# Side-chain edits at the interface of a minibinder and a deaminase

## The starting complex

The starting design is a 68-residue minibinder with two helices, modelled against a CMP/dCMP-type deaminase domain-containing protein.

Target sequence: MTPHLPDSASDVTDLELALVQAARDTIDAATDAGPDEDGVHTMGAAVRAADGRIFLAVNVYHFTGGTCAELVALGAARAGGALDLTHIVAVGNHGRGVKSPCGRDRQILADHYPDIRVIVPGPRGLISVVATDLLPLAFDHHAETVRAEGL

Starting design: PKFKSKQSLKSYLFGEVERIREEYSKEVAELVKKEGDKELGKKLADGGQAILDEIQQELMDLVDKYYQ

Structure prediction before any mutation:
Amino acid sequence: MTPHLPDSASDVTDLELALVQAARDTIDAATDAGPDEDGVHTMGAAVRAADGRIFLAVNVYHFTGGTCAELVALGAARAGGALDLTHIVAVGNHGRGVKSPCGRDRQILADHYPDIRVIVPGPRGLISVVATDLLPLAFDHHAETVRAEGL
Amino acid sequence: PKFKSKQSLKSYLFGEVERIREEYSKEVAELVKKEGDKELGKKLADGGQAILDEIQQELMDLVDKYYQ
């Protein structure tokens, strides 16, 4: 059987495609890495609020860790007074494309923005998924060892 | 059409340009490693990404115009 997409998975809308472009433009203008370099500021993010505002960010690097671009964008939105958020996406520099959020990002989104739509790579192009559908449910996913396939 | 909706076709074509974008970036990176000219590499990377942005938008516009 073919693996199923999350129940909330959908084709991306025009608004979601514009958000991808905004995140890409943000990181490509701000990255410290050339095309041949690994660099440390390499991820951009964009968050759309219900009122239509878009908040942009790049990651904050530190060798002990750092802050994902998604989290920086969430902070910028809250500082700007936008509490009701509808869409989020992260994009790598130099054409590396849309990236799925890491597990910590997924948990934070599920805890504070459970209905936010996250734009992620799908098997035939980009898809939009509600944040809570990105979490592995450990009690629902006793077969976590068989979920090695990624998108 | 094979695609069940306008948005499905747009999602697909947008993604194909993203794949080309990544391939182009890798080619520029290889050129810089081989030739050592970082300034030219940055110009080719920025310029190529800008061209791909325009192509991506034109494809979205074509789908909007003709799929309806």
């Amino acid at each position: 059987m073919t693996p199923h997409l999350p129940d909330s998975a959908s084709d991306v809308t025009d608004l979601e495609l514009a958000l991808v472009q905004a995140a890409r433009d943000t990181i490509d203008a701000a990255t410290d890495a050339g095309p041949d370099e690994d660099g440390v500021h390499t991820m951009g993010a964009a968050v759309r609020a219900a009122d239509g505002r878009i908040f942009l960010a790049v990651n904050v690097y530190h060798f002990t860790g750092g802050t994902c671009a998604e989290l920086v964008a969430l902070g910028a939105a809250r500082a700007g007074g936008a509490l009701d958020l509808t869409h989020i996406v992260a994009v790598g520099n130099h054409g590396r494309g849309v990236k799925s959020p890491c597990g910590r990002d997924r948990q934070i989104l599920a805890d504070h923005y459970p209905d936010i739509r996250v734009i992620v790579p799908g098997p035939r192009g980009l898809i939009s998924v509600v944040a809570t559908d990105l979490l592995p449910l450990a009690f629902d996913h006793h077969a976590e060892t068989v979920r090695a396939e990624g998108l | 059409p094979k695609f069940k909706s306008k948005q499905s076709l747009k999602s697909y074509l947008f993604g194909e340009v993203e794949r080309i974008r990544e391939e182009y970036s890798k080619e520029v990176a290889e050129l810089v490693k081989k030739e050592g000219d970082k300034e030219l590499g940055k110009k080719l990377a920025d310029g190529g990404q800008a061209i791909l942005d325009e192509i991506q938008q034109e494809l979205m516009d074509l789908v909007d115009k003709y799929y309806q």

Binder helix 1 runs from the target's Val12 and Asp14, past Leu17, Val20 and Leu126, to the loops bearing His94 to Arg96 and Pro35 to Asp36. Helix 2 lies alongside, meeting the target's Arg24 and the Pro35 loop. All structures and outcomes here are computed predictions, and none is a laboratory measurement. Each trial edits the binder and is compared with the working design, the best so far.

## The central face and its rim

In trial 1, p.Arg21Gln is predicted to stabilize the complex. The binder's Arg21 lies against the target's Gly95 and Arg24, placing positive charges side by side. Glutamine keeps the Gly95 contact and probably relieves that repulsion. The binder's Glu18 also trades its salt bridge with Arg24 for contact with target Gly97 and a hydrogen bond to the Val98 backbone. The edit enters the working design.

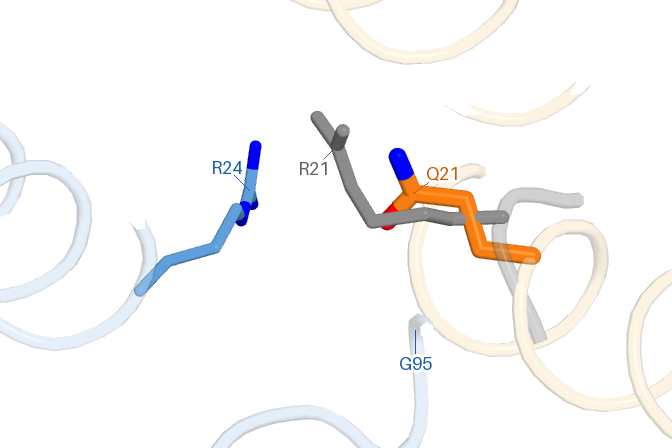
p.Arg21Gln near target Arg24 and Gly95, with the old side chain gray, the new one orange and target residues blue. Dashes in these pictures mark polar contacts in a single prediction; the description keeps to bonds found in a majority of the models.

Trial 2, p.Glu18Leu, is computed to be strongly unfavorable. Glutamate touches the target's Gly97 and hydrogen-bonds to the Val98 backbone, whereas leucine leaves the binder without a reliable placement. A hydrocarbon side chain cannot make that bond, which may explain the loss.

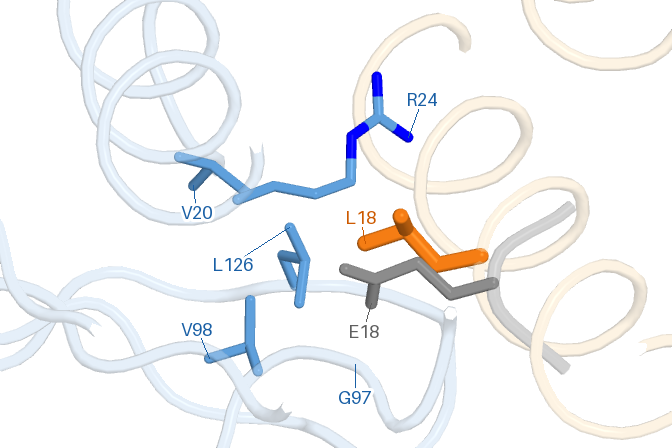
p.Glu18Leu among target Val20, Arg24, Gly97, Val98 and Leu126.

With p.Phe14Thr, trial 3 is predicted to destabilize the complex severely. The phenyl ring covers a hydrophobic patch formed by the target's Leu17, Val20 and Leu126. Threonine is probably too small and polar to cover it, and no convincing binding mode emerges.

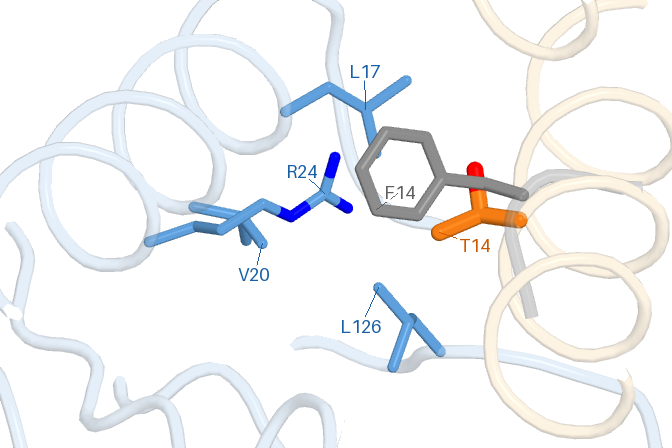
p.Phe14Thr, overlaid on the earlier pose, with target Leu17, Val20, Arg24 and Leu126.

The helix 2 edit p.Lys42Arg, trial 4, is predicted to be harmless but brings no gain. Lysine only grazes the target's Pro35, while arginine hydrogen-bonds to the Ala33 backbone. A bond at this rim may be worth little more than one to water. Lys42 stays.

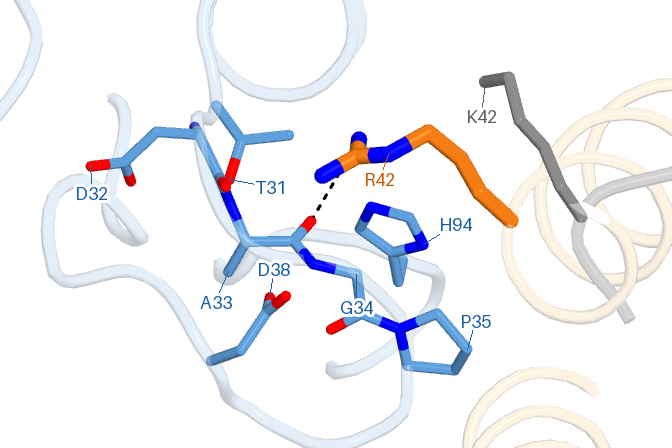
p.Lys42Arg beside target Ala33, Gly34 and Pro35.

## Along helix 1

Trial 5 introduces p.Gln7Glu, which is predicted to be very harmful. Glutamine hydrogen-bonds to the target's Val12 backbone and to Asp14. Glutamate has a similar shape, but lacks the amide's hydrogen-bond donor and brings negative charge toward Asp14. Either could explain why the binder's position becomes uncertain.

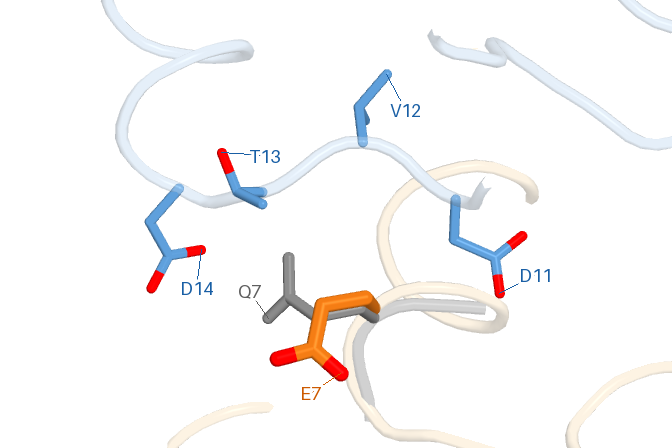
p.Gln7Glu, overlaid on the earlier pose, with target Asp11, Val12, Thr13 and Asp14.

In trial 6, p.Glu22Met is computed to be unfavorable. Methionine preserves the backbone-to-backbone hydrogen bond with the target's Gly95, but loses glutamate's contact with Arg96 and salt bridge with Lys99. An uncharged side chain seems a poorer match for this basic loop.

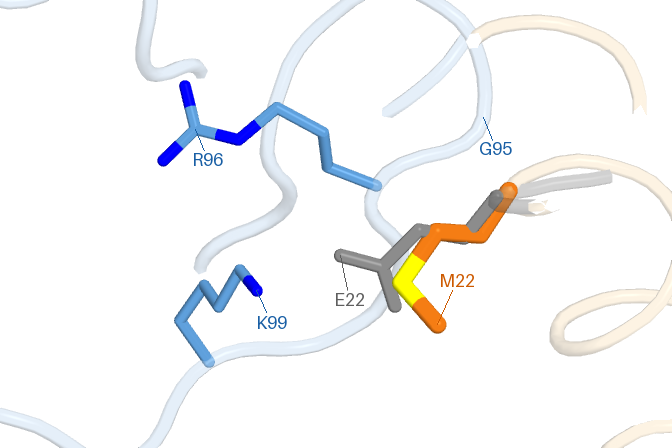
p.Glu22Met facing target Gly95, Arg96 and Lys99.

The edit in trial 7, p.Gln7Asp, is predicted to destabilize the complex greatly. Where glutamine bonds to the target's Val12 and Asp14, aspartate yields no dependable pose. Both acids fare alike despite their different lengths, suggesting that charge or the missing donor is responsible.

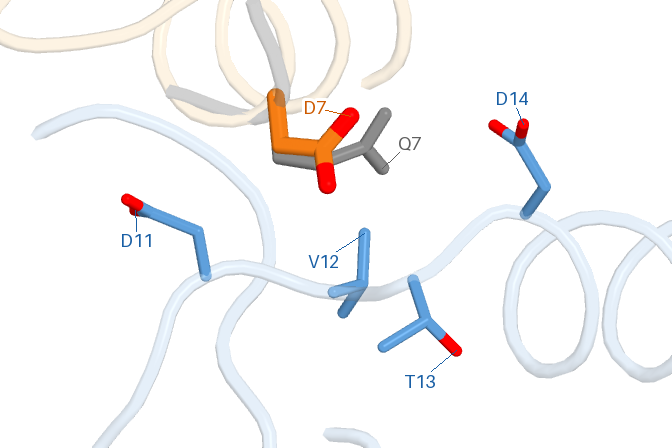
p.Gln7Asp, overlaid on the earlier pose, with target Asp11, Val12, Thr13 and Asp14.

Trial 8, p.Ser25Asn, is predicted to be harmful. Both residues hydrogen-bond to the target's His94 backbone, and asparagine also rests against that histidine. Elsewhere some contacts form, while the backbone bond between binder Ser11 and target Leu126 disappears. These shifts offer no clear explanation.

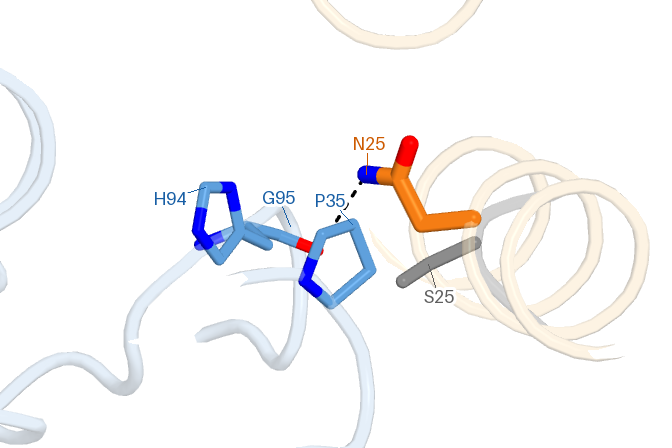
p.Ser25Asn near target Pro35, His94 and Gly95.

For p.Ala29Asp, trial 9, the result is computed to be highly unfavorable. Alanine sits against the target's Asp36, and with aspartate the complex has no well-defined arrangement. Added bulk and like-charge repulsion are both plausible causes.

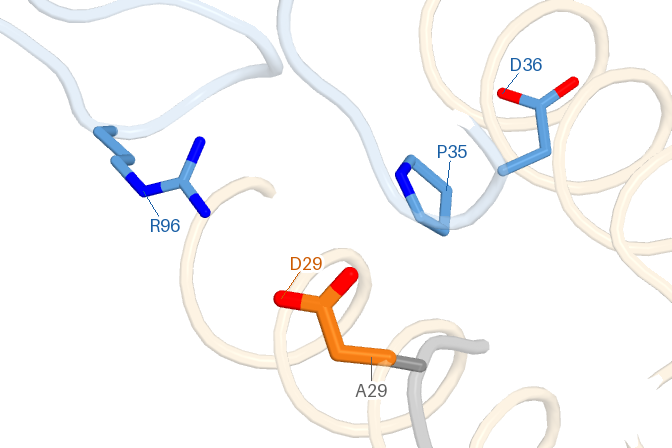
p.Ala29Asp beside target Pro35, Asp36 and Arg96.

## The binder's N terminus and the target's Gly95 loop

In trial 10, p.Pro1Met is predicted to be helpful. Neither residue makes a lasting contact with the target, so the local contacts do not explain the gain. Farther away, binder Gln21 gains a hydrogen bond to target Arg24, binder Val28 and Ala29 settle against Pro35, and the Ser11 bond to target Leu126 is lost. Met1 joins Gln21 in the working design.

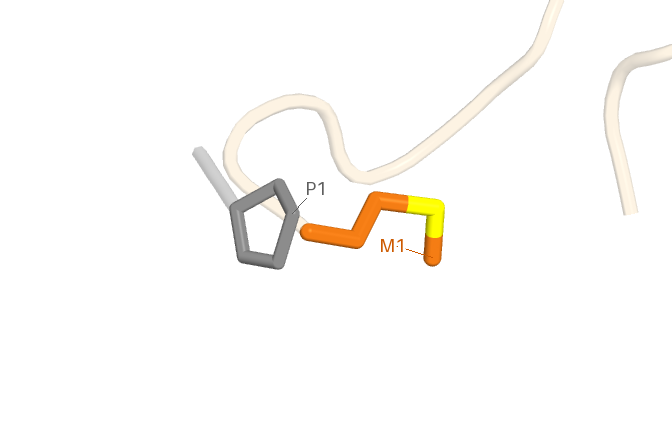
p.Pro1Met, with no target residue close enough to be drawn.

Trial 11, p.Glu22Asp, is computed to be neutral. Aspartate keeps the backbone bond with the target's Gly95 and the contact with Arg96, but loses the Lys99 salt bridge. That bridge thus appears dispensable, and methionine's deficit more likely reflects the lost charge or Arg96 contact. Glu22 is retained.

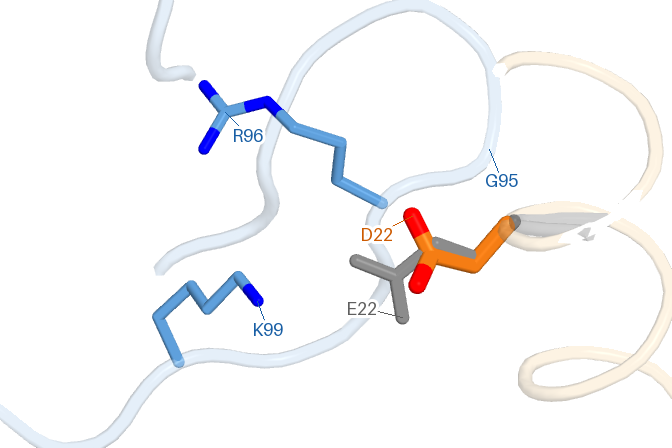
p.Glu22Asp facing target Gly95, Arg96 and Lys99.

Trial 12 makes the edit p.Glu18Tyr, and it is predicted to be severely harmful. Glutamate's fit against the target's Gly97 and Val98 gives way to an unresolved binding mode. Tyrosine can form hydrogen bonds, but its ring probably cannot present the hydroxyl where the carboxylate sits.

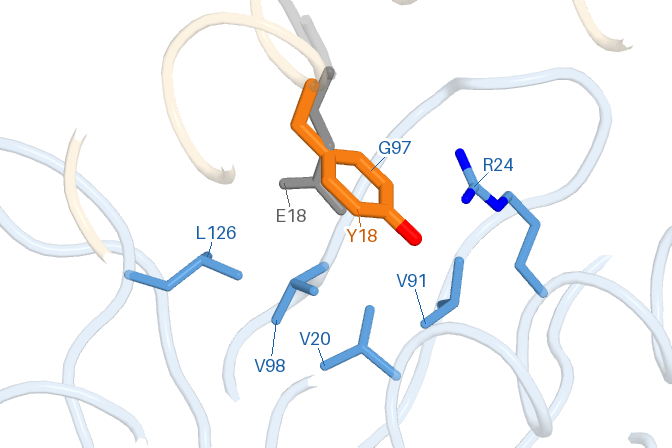
p.Glu18Tyr among target Val20, Arg24, Val91, Gly97, Val98 and Leu126.

In trial 13, p.Glu18Lys is predicted to destabilize the complex sharply, with no credible docking. Lysine is flexible enough to reach, but cannot accept a hydrogen bond from the target's Val98 backbone as glutamate presumably does. Its positive charge may also be unwelcome near Arg96.

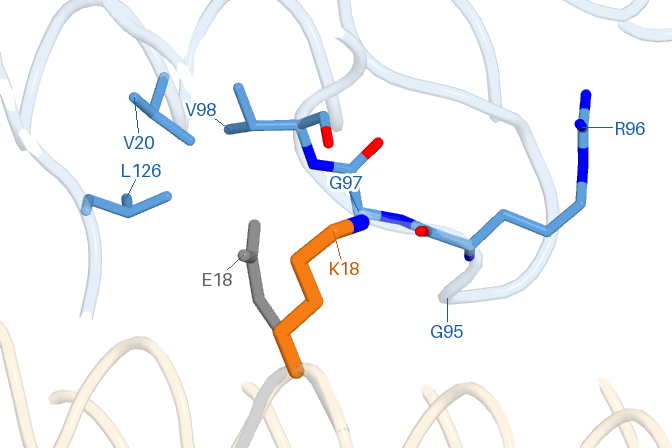
p.Glu18Lys, overlaid on the earlier pose, with target Val20, Gly95 to Val98 and Leu126.

## Helix 2 and neighboring positions on helix 1

The edit p.Asp53Asn, trial 14, is computed to be favorable. Aspartate forms a salt bridge with the target's Arg24 but also lies close to Asp25. Asparagine still rests against Arg24 and hydrogen-bonds to it, while binder Gln21 loses its own bond to that arginine. Removing the repulsion from Asp25 apparently outweighs giving up the salt bridge. Asn53 is carried forward.

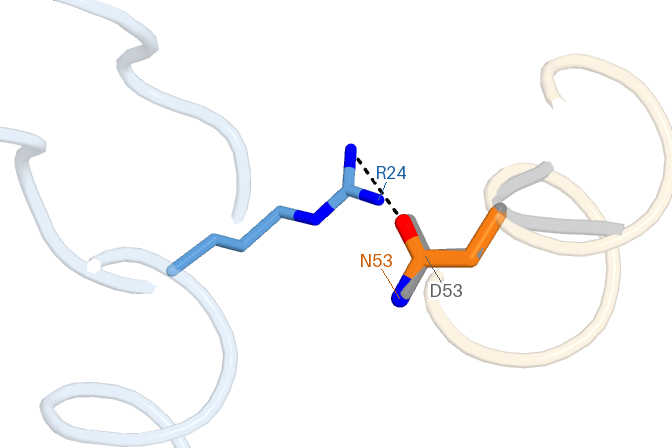
p.Asp53Asn beside target Arg24.

In trial 15, p.Tyr12Asn is predicted to be harmless, without improving the design. Tyrosine merely brushes the target's Arg124 and Gly125, and asparagine hydrogen-bonds to the Arg124 backbone. As at binder position 42, an extra peripheral bond seems to add little. Tyr12 remains.

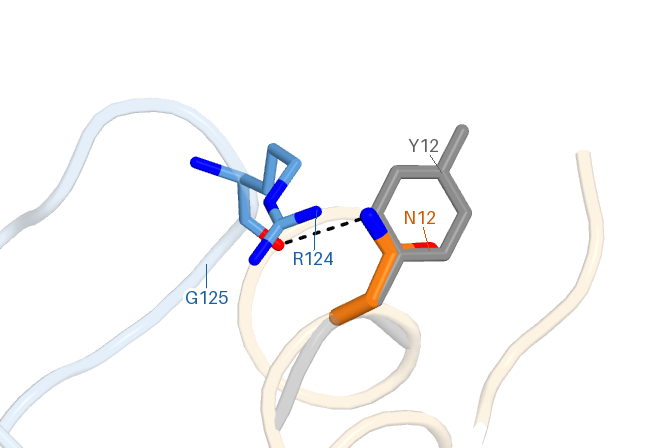
p.Tyr12Asn near target Arg124 and Gly125.

Trial 16, p.Lys38Tyr, is predicted to be harmful. In the working design lysine has only a glancing contact with the target's Asp36. Tyrosine leans on it more fully, while binder Gln49 loses a contact with target His94. The cost may come from removing a positive charge beside the acidic run of Asp36, Glu37 and Asp38.

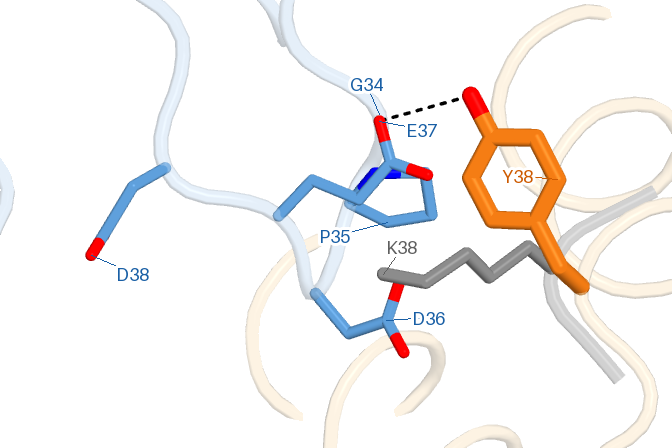
p.Lys38Tyr along the target loop from Gly34 to Asp38.

In trial 17, p.Glu18Ser is computed to be unfavorable. Serine loses the Gly97 contact and the Val98 hydrogen bond, and only skims the target's Gly95. It is probably too short to reach. Its penalty is smaller than those of leucine, tyrosine and lysine, perhaps because it leaves the site empty without obstructing it.

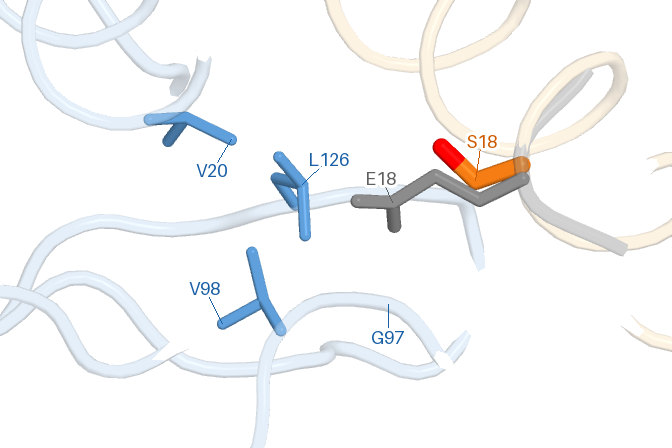
p.Glu18Ser among target Val20, Gly97, Val98 and Leu126.

## The interface as a whole

The best design carries p.Pro1Met + p.Arg21Gln + p.Asp53Asn. It is computed to be far more favorable than the start, with a confidently predicted interface.

Final design: MKFKSKQSLKSYLFGEVERIQEEYSKEVAELVKKEGDKELGKKLADGGQAILNEIQQELMDLVDKYYQ

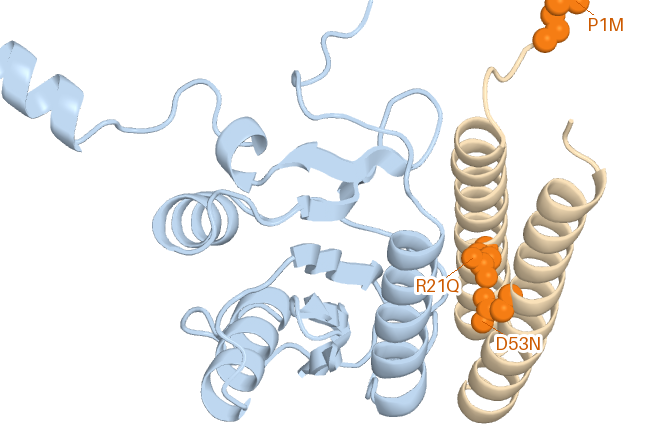
The final complex, with the target pale blue, the binder pale orange and side chains that differ from the start as orange spheres.

The predictions favor a large hydrophobic side chain at binder position 14, covering the target's Leu17, Val20 and Leu126, and glutamate at 18, reaching the Val98 backbone. Position 22 takes either acid beside the target's Arg96. The small Ser25 and Ala29 suit the His94 and Pro35 loops, and lysine is preferred to tyrosine at 38. Glutamine is favored over acids at 7, although its hydrogen bonds are not among the final model's contacts. Methionine at 1 is favored for no evident reason.

Around the target's Arg24, the predictions favor neutral amides at binder positions 21 and 53, while extra rim hydrogen bonds from 12 or 42 bring no clear gain. Above all, they argue against a small polar residue at 14, against losing Glu18, and against placing like charges near the target's Asp14, Arg24, Asp25 or Asp36, even where a salt bridge comes with them.